# Minibinder designs against a NadR/Ttd14 AAA domain

The target was a NadR/Ttd14 AAA domain-containing protein from Burkholderiales: MGSGKSTTMRFIAKALEDAGRSALPVHERTDPHPVRATDELEHWFEPWRDTTPQDLAERALARWAAFVERTQDGSAIPVLDGQLFHGDLTHLLLMDAELALISDYVEALAATIAPLNPFVLYLWQDDVDKAIRTVCTERGPEWVDYQVNWKLAGPYCVRKGYRGLEGLVSLYRDYRGLTDELFRRLPLTKLAVENSRRDWPAYQQQILAALALQGHRGT

The starting design was an 86-residue minibinder: SERHRRRAEKLGRMVRYASEPILDIMIRFLIREHSRRGKIDGSVLADLEAAQARSPEDPEGQRKTLVALLDRSPQVAELLDDFVFS

The two are predicted to dock like this:
């Protein structure tokens, strides 16, 4: 089992089915993916060559709007693994997009998906430095070289002077600060779970309680 | 399989535009995974080692080798997909 995201996705899908609701799990690597941009960028490692922050955000919102339209026509509840912020938000940060553009994008995204009555689960770890260094150790030096060679070459990291492993850690610290603020402001039903203690039975009970409140009287 | 074909096409597009340092890293990763797990057969390993020897002078040769291996080997495609998107 790789990440807590996939395990949590399967837990939620099972809980919905146990409650008599139809669930449709959508793994982050699903291909074709209903909302992920990988098919639209030729220079995925250098998105600034293919697009602007404005165009990327507009296309992302269009993908979400199409997803909402398709989802409203069906009865199954999609359970998405890791898609609200990851991917497009990472690219916007690496492209050094203005914070106002990023904020406007997330606000528009929330408005776009609001008709689905979404529940947003944010899994985070308090000690970002420790979390990132642990991942680097688990994945090995080739993975670290890969992250450094493409992510730190982007306009944001060049401007910040971020280099090497320490630059990668600094980038993830900045990203976590951004996602914390965007999540705090998100006007949707949401739950943040700090999962560094690996107490998954307790986390799962929090999630079930939050889902029960959202599912009130609606079956 | 259809899943393998789609994965190979997606990764092939990414390999097409990868810089030489990233191509070299991908090849080093695949060779190490063979040594650690034995998941890649010996003929695929020989092609990876030949591609490694082309660095850095022939990135187009490395691209062609990786694309061909992605098409031939579900194991290579699976390992590289996990590496790139993790």
């Amino acid at each position: 089992m790789g990440s807590g995201k996939s395990t949590t996705m399967r837990f939620i899908a099972k809980a919905l089915e146990d409650a008599g609701r139809s669930a449709l799990p959508v793994h982050e690597r699903t291909d074709p993916h209903p909302v992920r941009a990988t098919d639209e960028l030729e220079h995925w490692f250098e998105p600034w060559r293919d697009t602007t922050p404005q165009d990327l955000a507009e296309r992302a919102l269009a993908r979400w709007a199409a997803f909402v339209e398709r989802t409203q026509d069906g009865s199954a509840i999609p359970v998405l693994d890791g898609q609200l912020f990851h991917g497009d938000l990472t690219h916007l940060l690496l492209m050094d997009a203005e914070l106002a553009l990023i904020s406007d994008y997330v606000e528009a995204l929330a408005a776009t998906i609001a008709p689905l009555n979404p529940f947003v689960l944010y899994l985070w770890q308090d000690d970002v430095d420790k979390a990132i260094r642990t991942v680097c150790t688990e994945r090995g030096p080739e993975w670290v070289d890969y992250q450094v060679n493409w992510k730190l070459a982007g306009p944001y990291c060049v401007r910040k002077g971020y280099r090497g492993l320490e630059g990668l850690v600094s980038l993830y610290r900045d990203y976590r600060g951004l996602t914390d603020e965007l999540f705090r402001r998100l006007p949707l039903t949401k739950l943040a779970v700090e999962n560094s203690r690996r107490d998954w039975p307790a986390y799962q009970q929090q999630i079930l309680a939050a889902l029960a409140l959202q599912g009130h009287r609606g079956t | 399989s259809e899943r393998h074909r789609r994965r190979a096409e997606k990764l092939g597009r990414m390999v097409r535009y990868a810089s030489e340092p990233i191509l070299d890293i991908m090849i080093r990763f695949l060779i190490r995974e063979h040594s650690r797990r034995g998941k890649i057969d010996g003929s695929v390993l020989a092609d990876l080692e030949a591609a490694q020897a082309r660095s850095p002078e022939d990135p187009e040769g490395q691209r062609k080798t990786l694309v061909a291996l992605l098409d031939r080997s579900p194991q290579v495609a699976e390992l590289l997909d996990d590496f790139v998107f993790s």

The site had a loop region, including target Arg29, Asp31, Arg36 and Glu42 through Phe45, and a helical face running from Arg139 to Trp150. Binder helix 1 met the loops, while helices 2 and 5 reached both regions. All structures and binding effects here were computed, not measured. Each design was made from, and compared with, the best so far, called the reference.

## The Glu42–Phe45 loop and the aromatic patch

The first design combined E9A, M14Q and Y17H. Binder Glu9 had no steady contact, Met14 rested on target Trp44 and Phe45, and Tyr17 lay against Glu42 and His43, hydrogen-bonding to the former. It was expected to be a stronger binder and became the reference. Gln14 hydrogen-bonded to the target backbone at Glu42 and Trp44, and His17 bonded to both Glu42 and His43. Polar side chains plausibly suited this loop, though no mutation was tested alone.

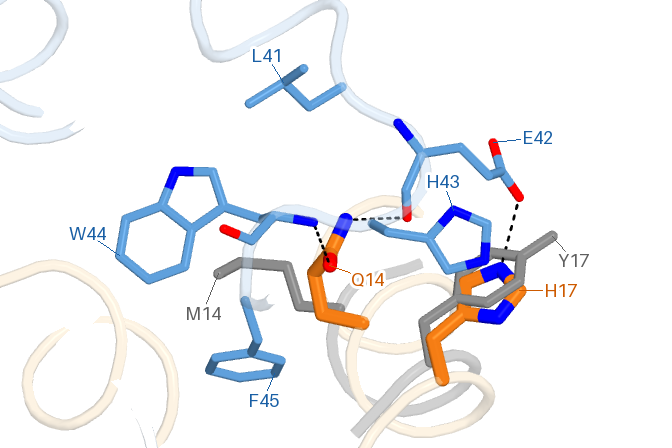
M14Q and Y17H beside target Leu41 through Phe45, with old side chains gray, new ones orange and target residues blue. Each close-up shows one of several predicted models, with close polar atoms joined by dashes; the text goes by what most predictions agree on, which may be fewer bonds.

Next came F83I and S86D. Binder Phe83 had nestled against target Glu142, Trp143 and Tyr146, and Ser86 had hydrogen-bonded to Arg139. A far weaker binder was predicted, and it could not be placed reliably on the target. Losing the ring may have undone the aromatic packing, but the added charge could also have contributed.

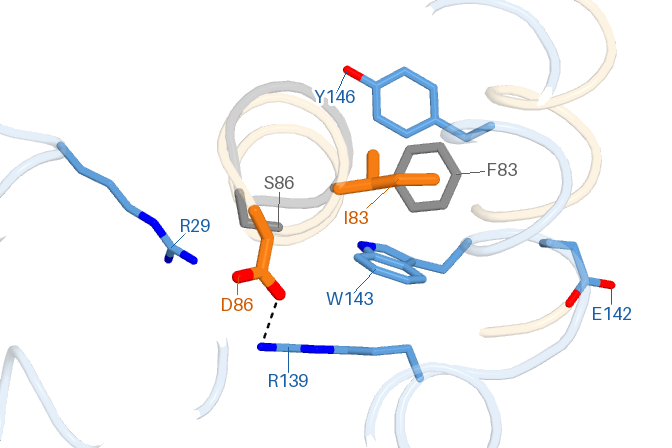
F83I and S86D with target Arg139, Glu142, Trp143 and Tyr146.

## Around Arg29, Asp31 and Arg36

D81Y and F85M replaced a binder aspartate that only grazed target Arg29 and a phenylalanine lying on Trp44. This design was expected to bind more strongly and became the reference, now carrying five mutations. Tyr81 lay against target Arg29 and Asp31 and hydrogen-bonded to Arg36 and the Arg29 backbone. Met85 reached Arg29 and Arg36 while keeping Trp44. Together, a polar-tipped ring and a flexible chain probably filled this region better.

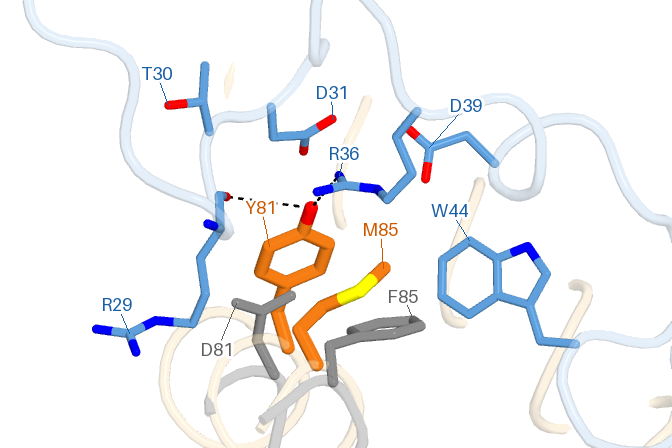
D81Y and F85M among target Arg29, Asp31, Arg36 and Trp44.

Q14A, D82E and M85P followed. Binder Gln14 had bonded to the target backbone at Leu41, Glu42 and Trp44, Asp82 had formed a salt bridge with Arg29, and Met85 had touched Arg29, Arg36 and Trp44. The prediction was for much weaker binding. Ala14 kept only packing contacts, Glu82 scarcely reached Arg29, and Pro85 met Tyr146 and Trp150 instead. Lost polar bonds or proline's strain on the helix could each have been responsible.

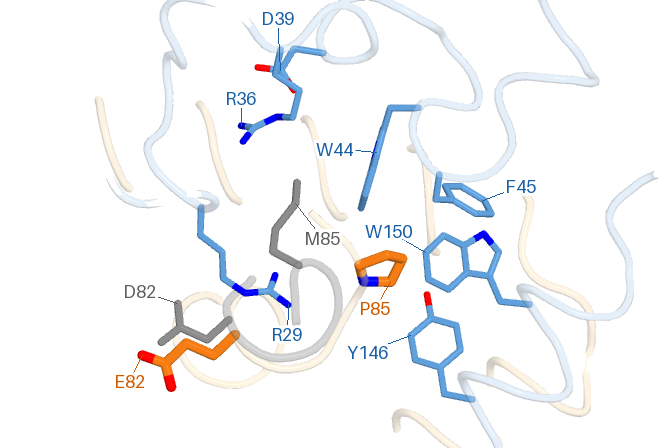
M85P and D82E with target Arg29, Arg36, Trp44, Tyr146 and Trp150.

R7I removed a binder arginine paired with target Asp31, while P56S changed a loop residue with no lasting contact. Predicted binding was essentially unchanged, so the reference stayed. Ile7 rested on Asp31, and binder Arg6 took up a salt bridge to it, perhaps compensating.

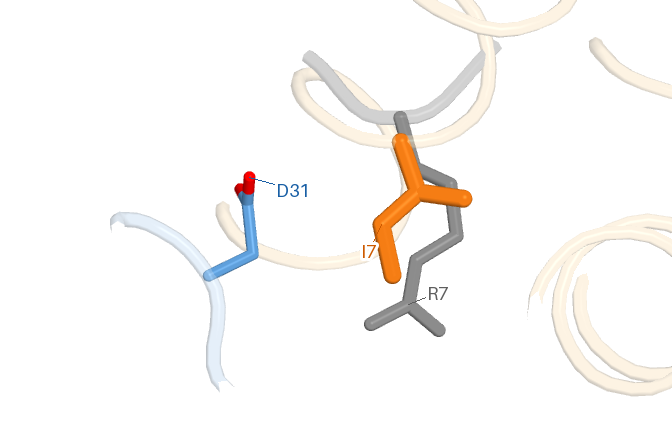
R7I beside target Asp31.

Another design paired I22T with Y81Q. Binder Ile22 had leaned on target Phe45, and Tyr81 had engaged Arg29, Asp31 and Arg36. It was expected to be a far weaker binder. Thr22 touched Tyr146 instead, Gln81 only brushed Arg29, and binder Gln14 lost its bonds to the target backbone. The smaller side chains may have let the binder shift.

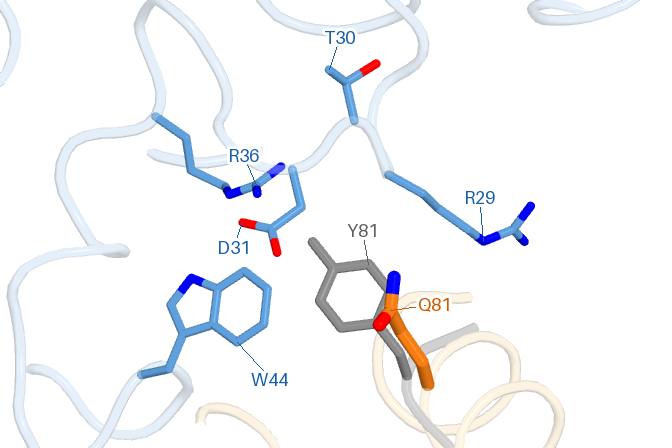
Y81Q with target Arg29, Asp31 and Arg36.

## Trp44, Phe45 and the helical face

Q14Y, I22M and S86W came together. Binder Gln14 had held the target's loop backbone, Ile22 had contacted Phe45, and Ser86 had bonded to Trp143 and Gln147. Binding was expected to weaken sharply. Tyr14 lay on target Trp44, Phe45 and Tyr146, Met22 on Tyr146, Asn149 and Trp150, and Trp86 on Arg139 and Trp143. The extra packing apparently did not make up for the lost loop hydrogen bonds and Phe45 contacts.

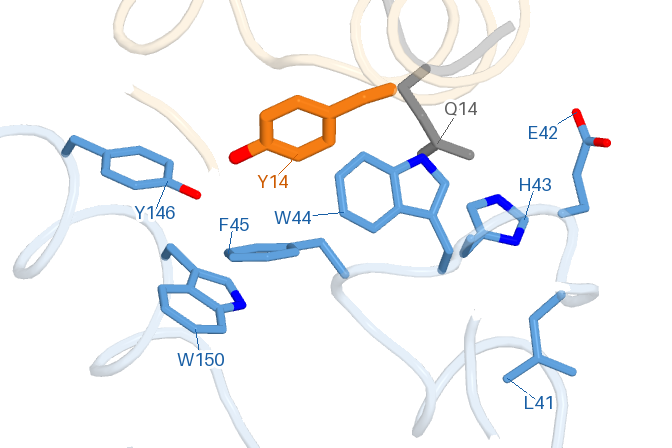
Q14Y with target Leu41 through Phe45 and Tyr146.

M26F changed a binder residue resting on target Phe45, and P59R one that made no steady contact. The design was expected to bind about as well as the reference, which was retained. Phe26 touched both Phe45 and Tyr146, but binder Ala18 and Val84 lost contacts with those respective rings, suggesting an even exchange.

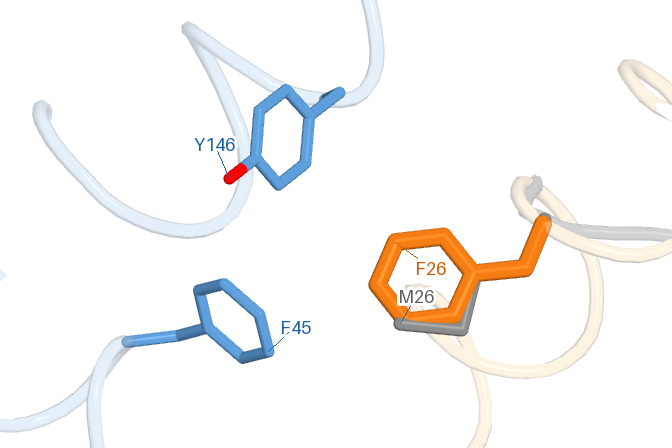
M26F beside target Phe45 and Tyr146.

Y81L, V84F and S86Q all fell near the binder's C-terminus. Tyr81 had bonded to target Arg29 and Arg36, Val84 had sat against Trp44, Phe45 and Tyr146, and Ser86 had bonded to Trp143 and Gln147. A much weaker binder was expected. Leu81 touched only Trp44, Phe84 lost Trp44 but kept its backbone bond to Tyr146, and Gln86 lay against Arg139 and Trp143. Giving up tyrosine's hydrogen bonds was one likely cost.

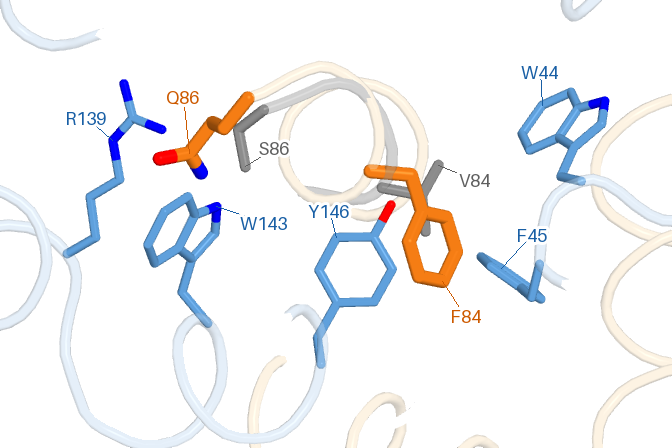
S86Q and V84F with target Trp44, Phe45, Arg139, Trp143 and Tyr146.

The next design carried I22Q, I25F and M85G. Binder Ile22 had touched target Phe45, Ile25 had spanned Glu142, Asp145, Tyr146 and Asn149, and Met85 had covered Arg29, Arg36 and Trp44. Predicted binding fell steeply. Gln22 hydrogen-bonded to Asn149 but left Phe45, Phe25 lost Glu142, and Gly85 made no lasting contact. Binder Gln14 also lost its loop bonds, so the disruption seemed widespread.

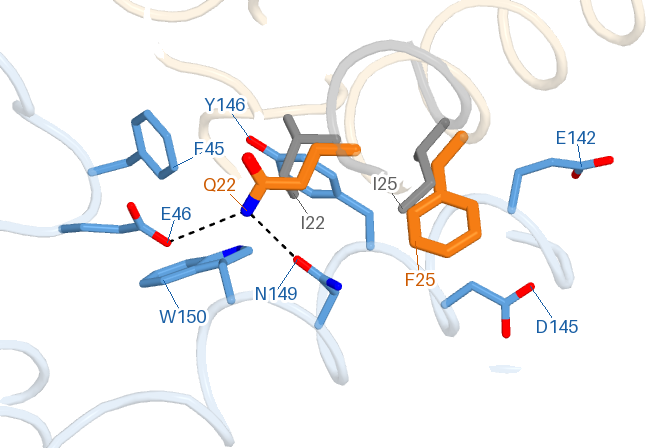
I25F and I22Q with target Phe45, Glu142, Asp145, Tyr146 and Asn149.

M26F returned with A46R. Binder Met26 had contacted target Phe45, whereas Ala46 had no steady partner. The design was expected to be neither stronger nor weaker, and the reference stood. Phe26 again gained Tyr146 as binder Val84 stopped packing against it, so either hydrophobic side chain appeared acceptable at position 26.

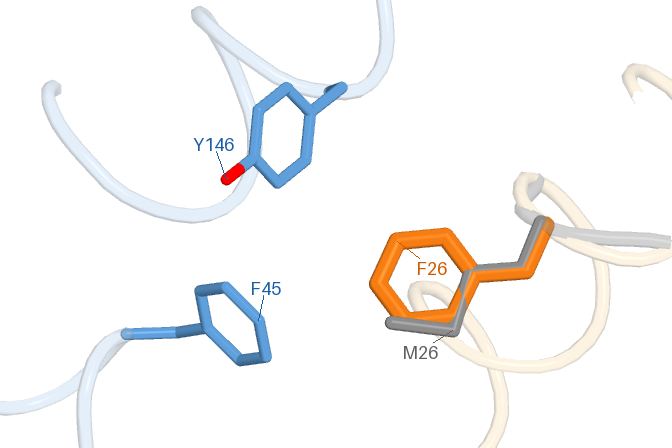
M26F next to target Phe45 and Tyr146.

## The target surface along binder helix 5

P21I and Y81N replaced a binder proline that skimmed target Asn149 and the tyrosine bonded to Arg29 and Arg36. This was expected to be a far weaker binder. Ile21 settled against Asn149, but Asn81 hardly met Arg29. Asparagine probably lacked tyrosine's reach, although removing proline may also have altered helix 2.

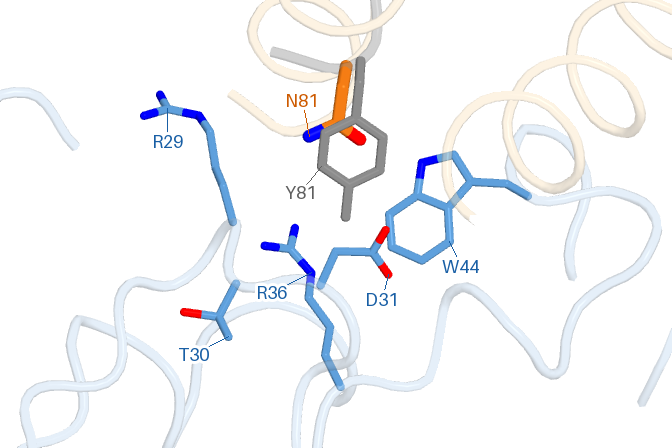
Y81N with target Arg29, Asp31 and Arg36.

V44A was combined with D82E. Binder Val44 had no steady target contact, while Asp82 paired with target Arg29. Much weaker binding was predicted. Glu82 lost the pairing despite keeping the charge, and binder Ala18 and Ile22 came off Phe45. The salt bridge seemed to need aspartate's shorter length, though V44A might have disturbed the binder's own fold.

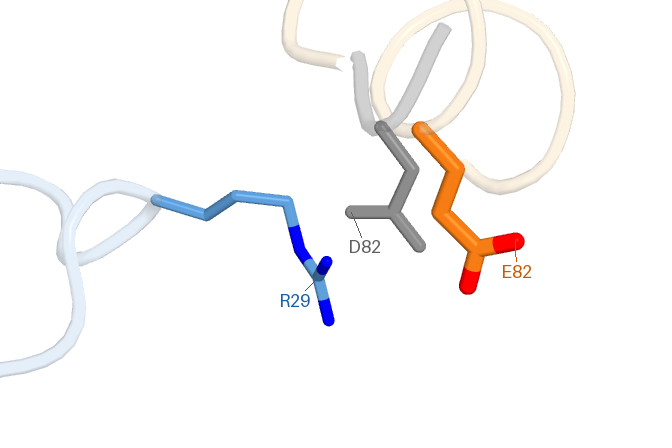
D82E beside target Arg29.

A18R, F83I and M85R altered binder residues that had rested, respectively, on target Phe45, on Glu142, Trp143 and Tyr146, and on Arg29, Arg36 and Trp44. The design was expected to bind far more weakly, and no reliable bound arrangement emerged. Losing Phe83 was again a possible cause, as was bringing a positive charge toward the target's arginines.

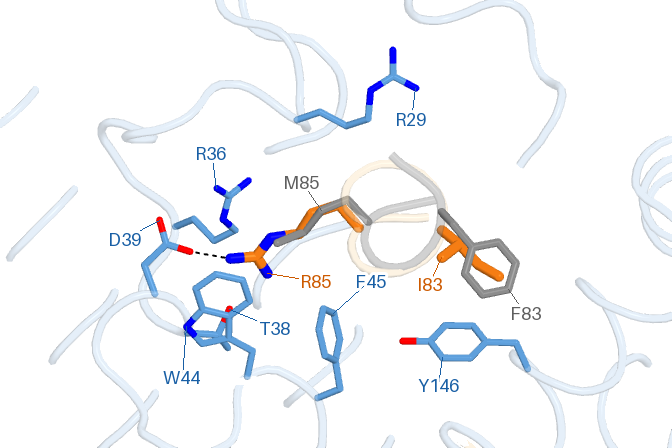
M85R and F83I with target Arg29, Arg36, Trp44 and Tyr146.

K10M and F83W replaced a binder lysine that paired with target Asp31 and touched Trp44, and the phenylalanine against Glu142, Trp143 and Tyr146. Here the expectation was a far weaker binder. Met10 contacted Asp39 and Trp44, binder Arg6 paired with Asp31, and Trp83 kept phenylalanine's partners, while binder Ser86 lost its bond to Gln147. These modest contact changes did not explain so large a drop.

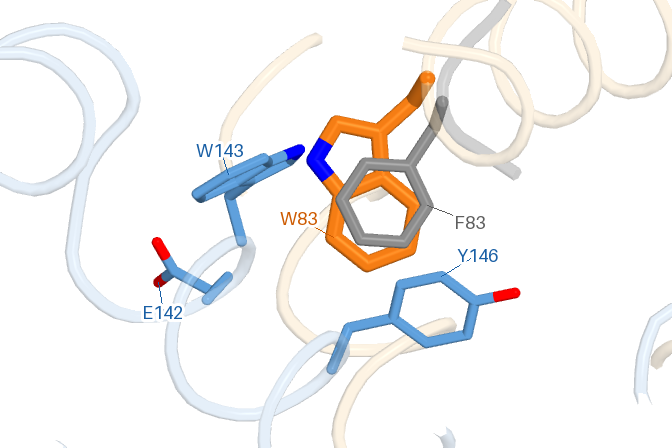
F83W against target Glu142, Trp143 and Tyr146.

## What the predictions favor

The best design carried E9A, M14Q, Y17H, D81Y and F85M, and was expected to be a far stronger binder than the starting design: SERHRRRAAKLGRQVRHASEPILDIMIRFLIREHSRRGKIDGSVLADLEAAQARSPEDPEGQRKTLVALLDRSPQVAELLYDFVMS

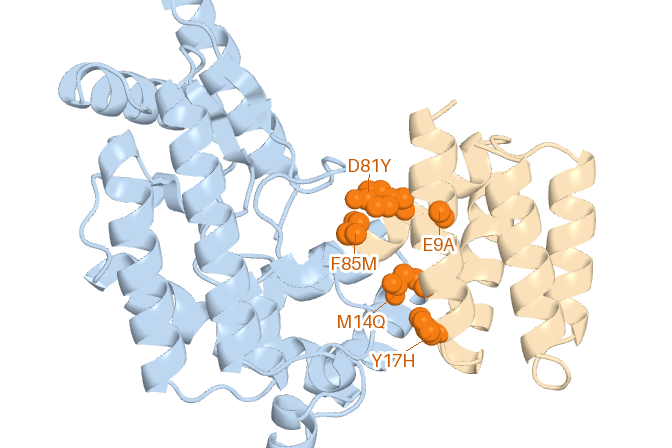
The final complex, with the target pale blue, the binder pale orange and side chains differing from the start as orange spheres.

At the target's Leu41–Trp44 loop, the predictions favored hydrogen-bonding side chains, namely binder Gln14 and His17. Around target Arg29 and Arg36, they favored a tyrosine at binder position 81, a short acid at 82 and a flexible methionine at 85. The target's aromatic rings suited hydrophobic partners: binder Ile22, Ile25, Phe83, Val84, and methionine or phenylalanine at 26. Binder Arg28 and Arg32 paired with target Asp145 and Glu142, but were never varied. Target Asp31 paired with binder Lys10 and Arg7, of which Arg7 appeared replaceable.

The predictions argued against smaller side chains at binder position 81, glutamate at 82, and replacing Gln14, Ile22, Phe83, Met85 or Ser86 with the alternatives tried. Since every design changed several residues, these preferences are inferences from combinations. Overall, the predictions favored preserving the polar bonds to the target's loops and the existing aromatic packing over simply adding bulk.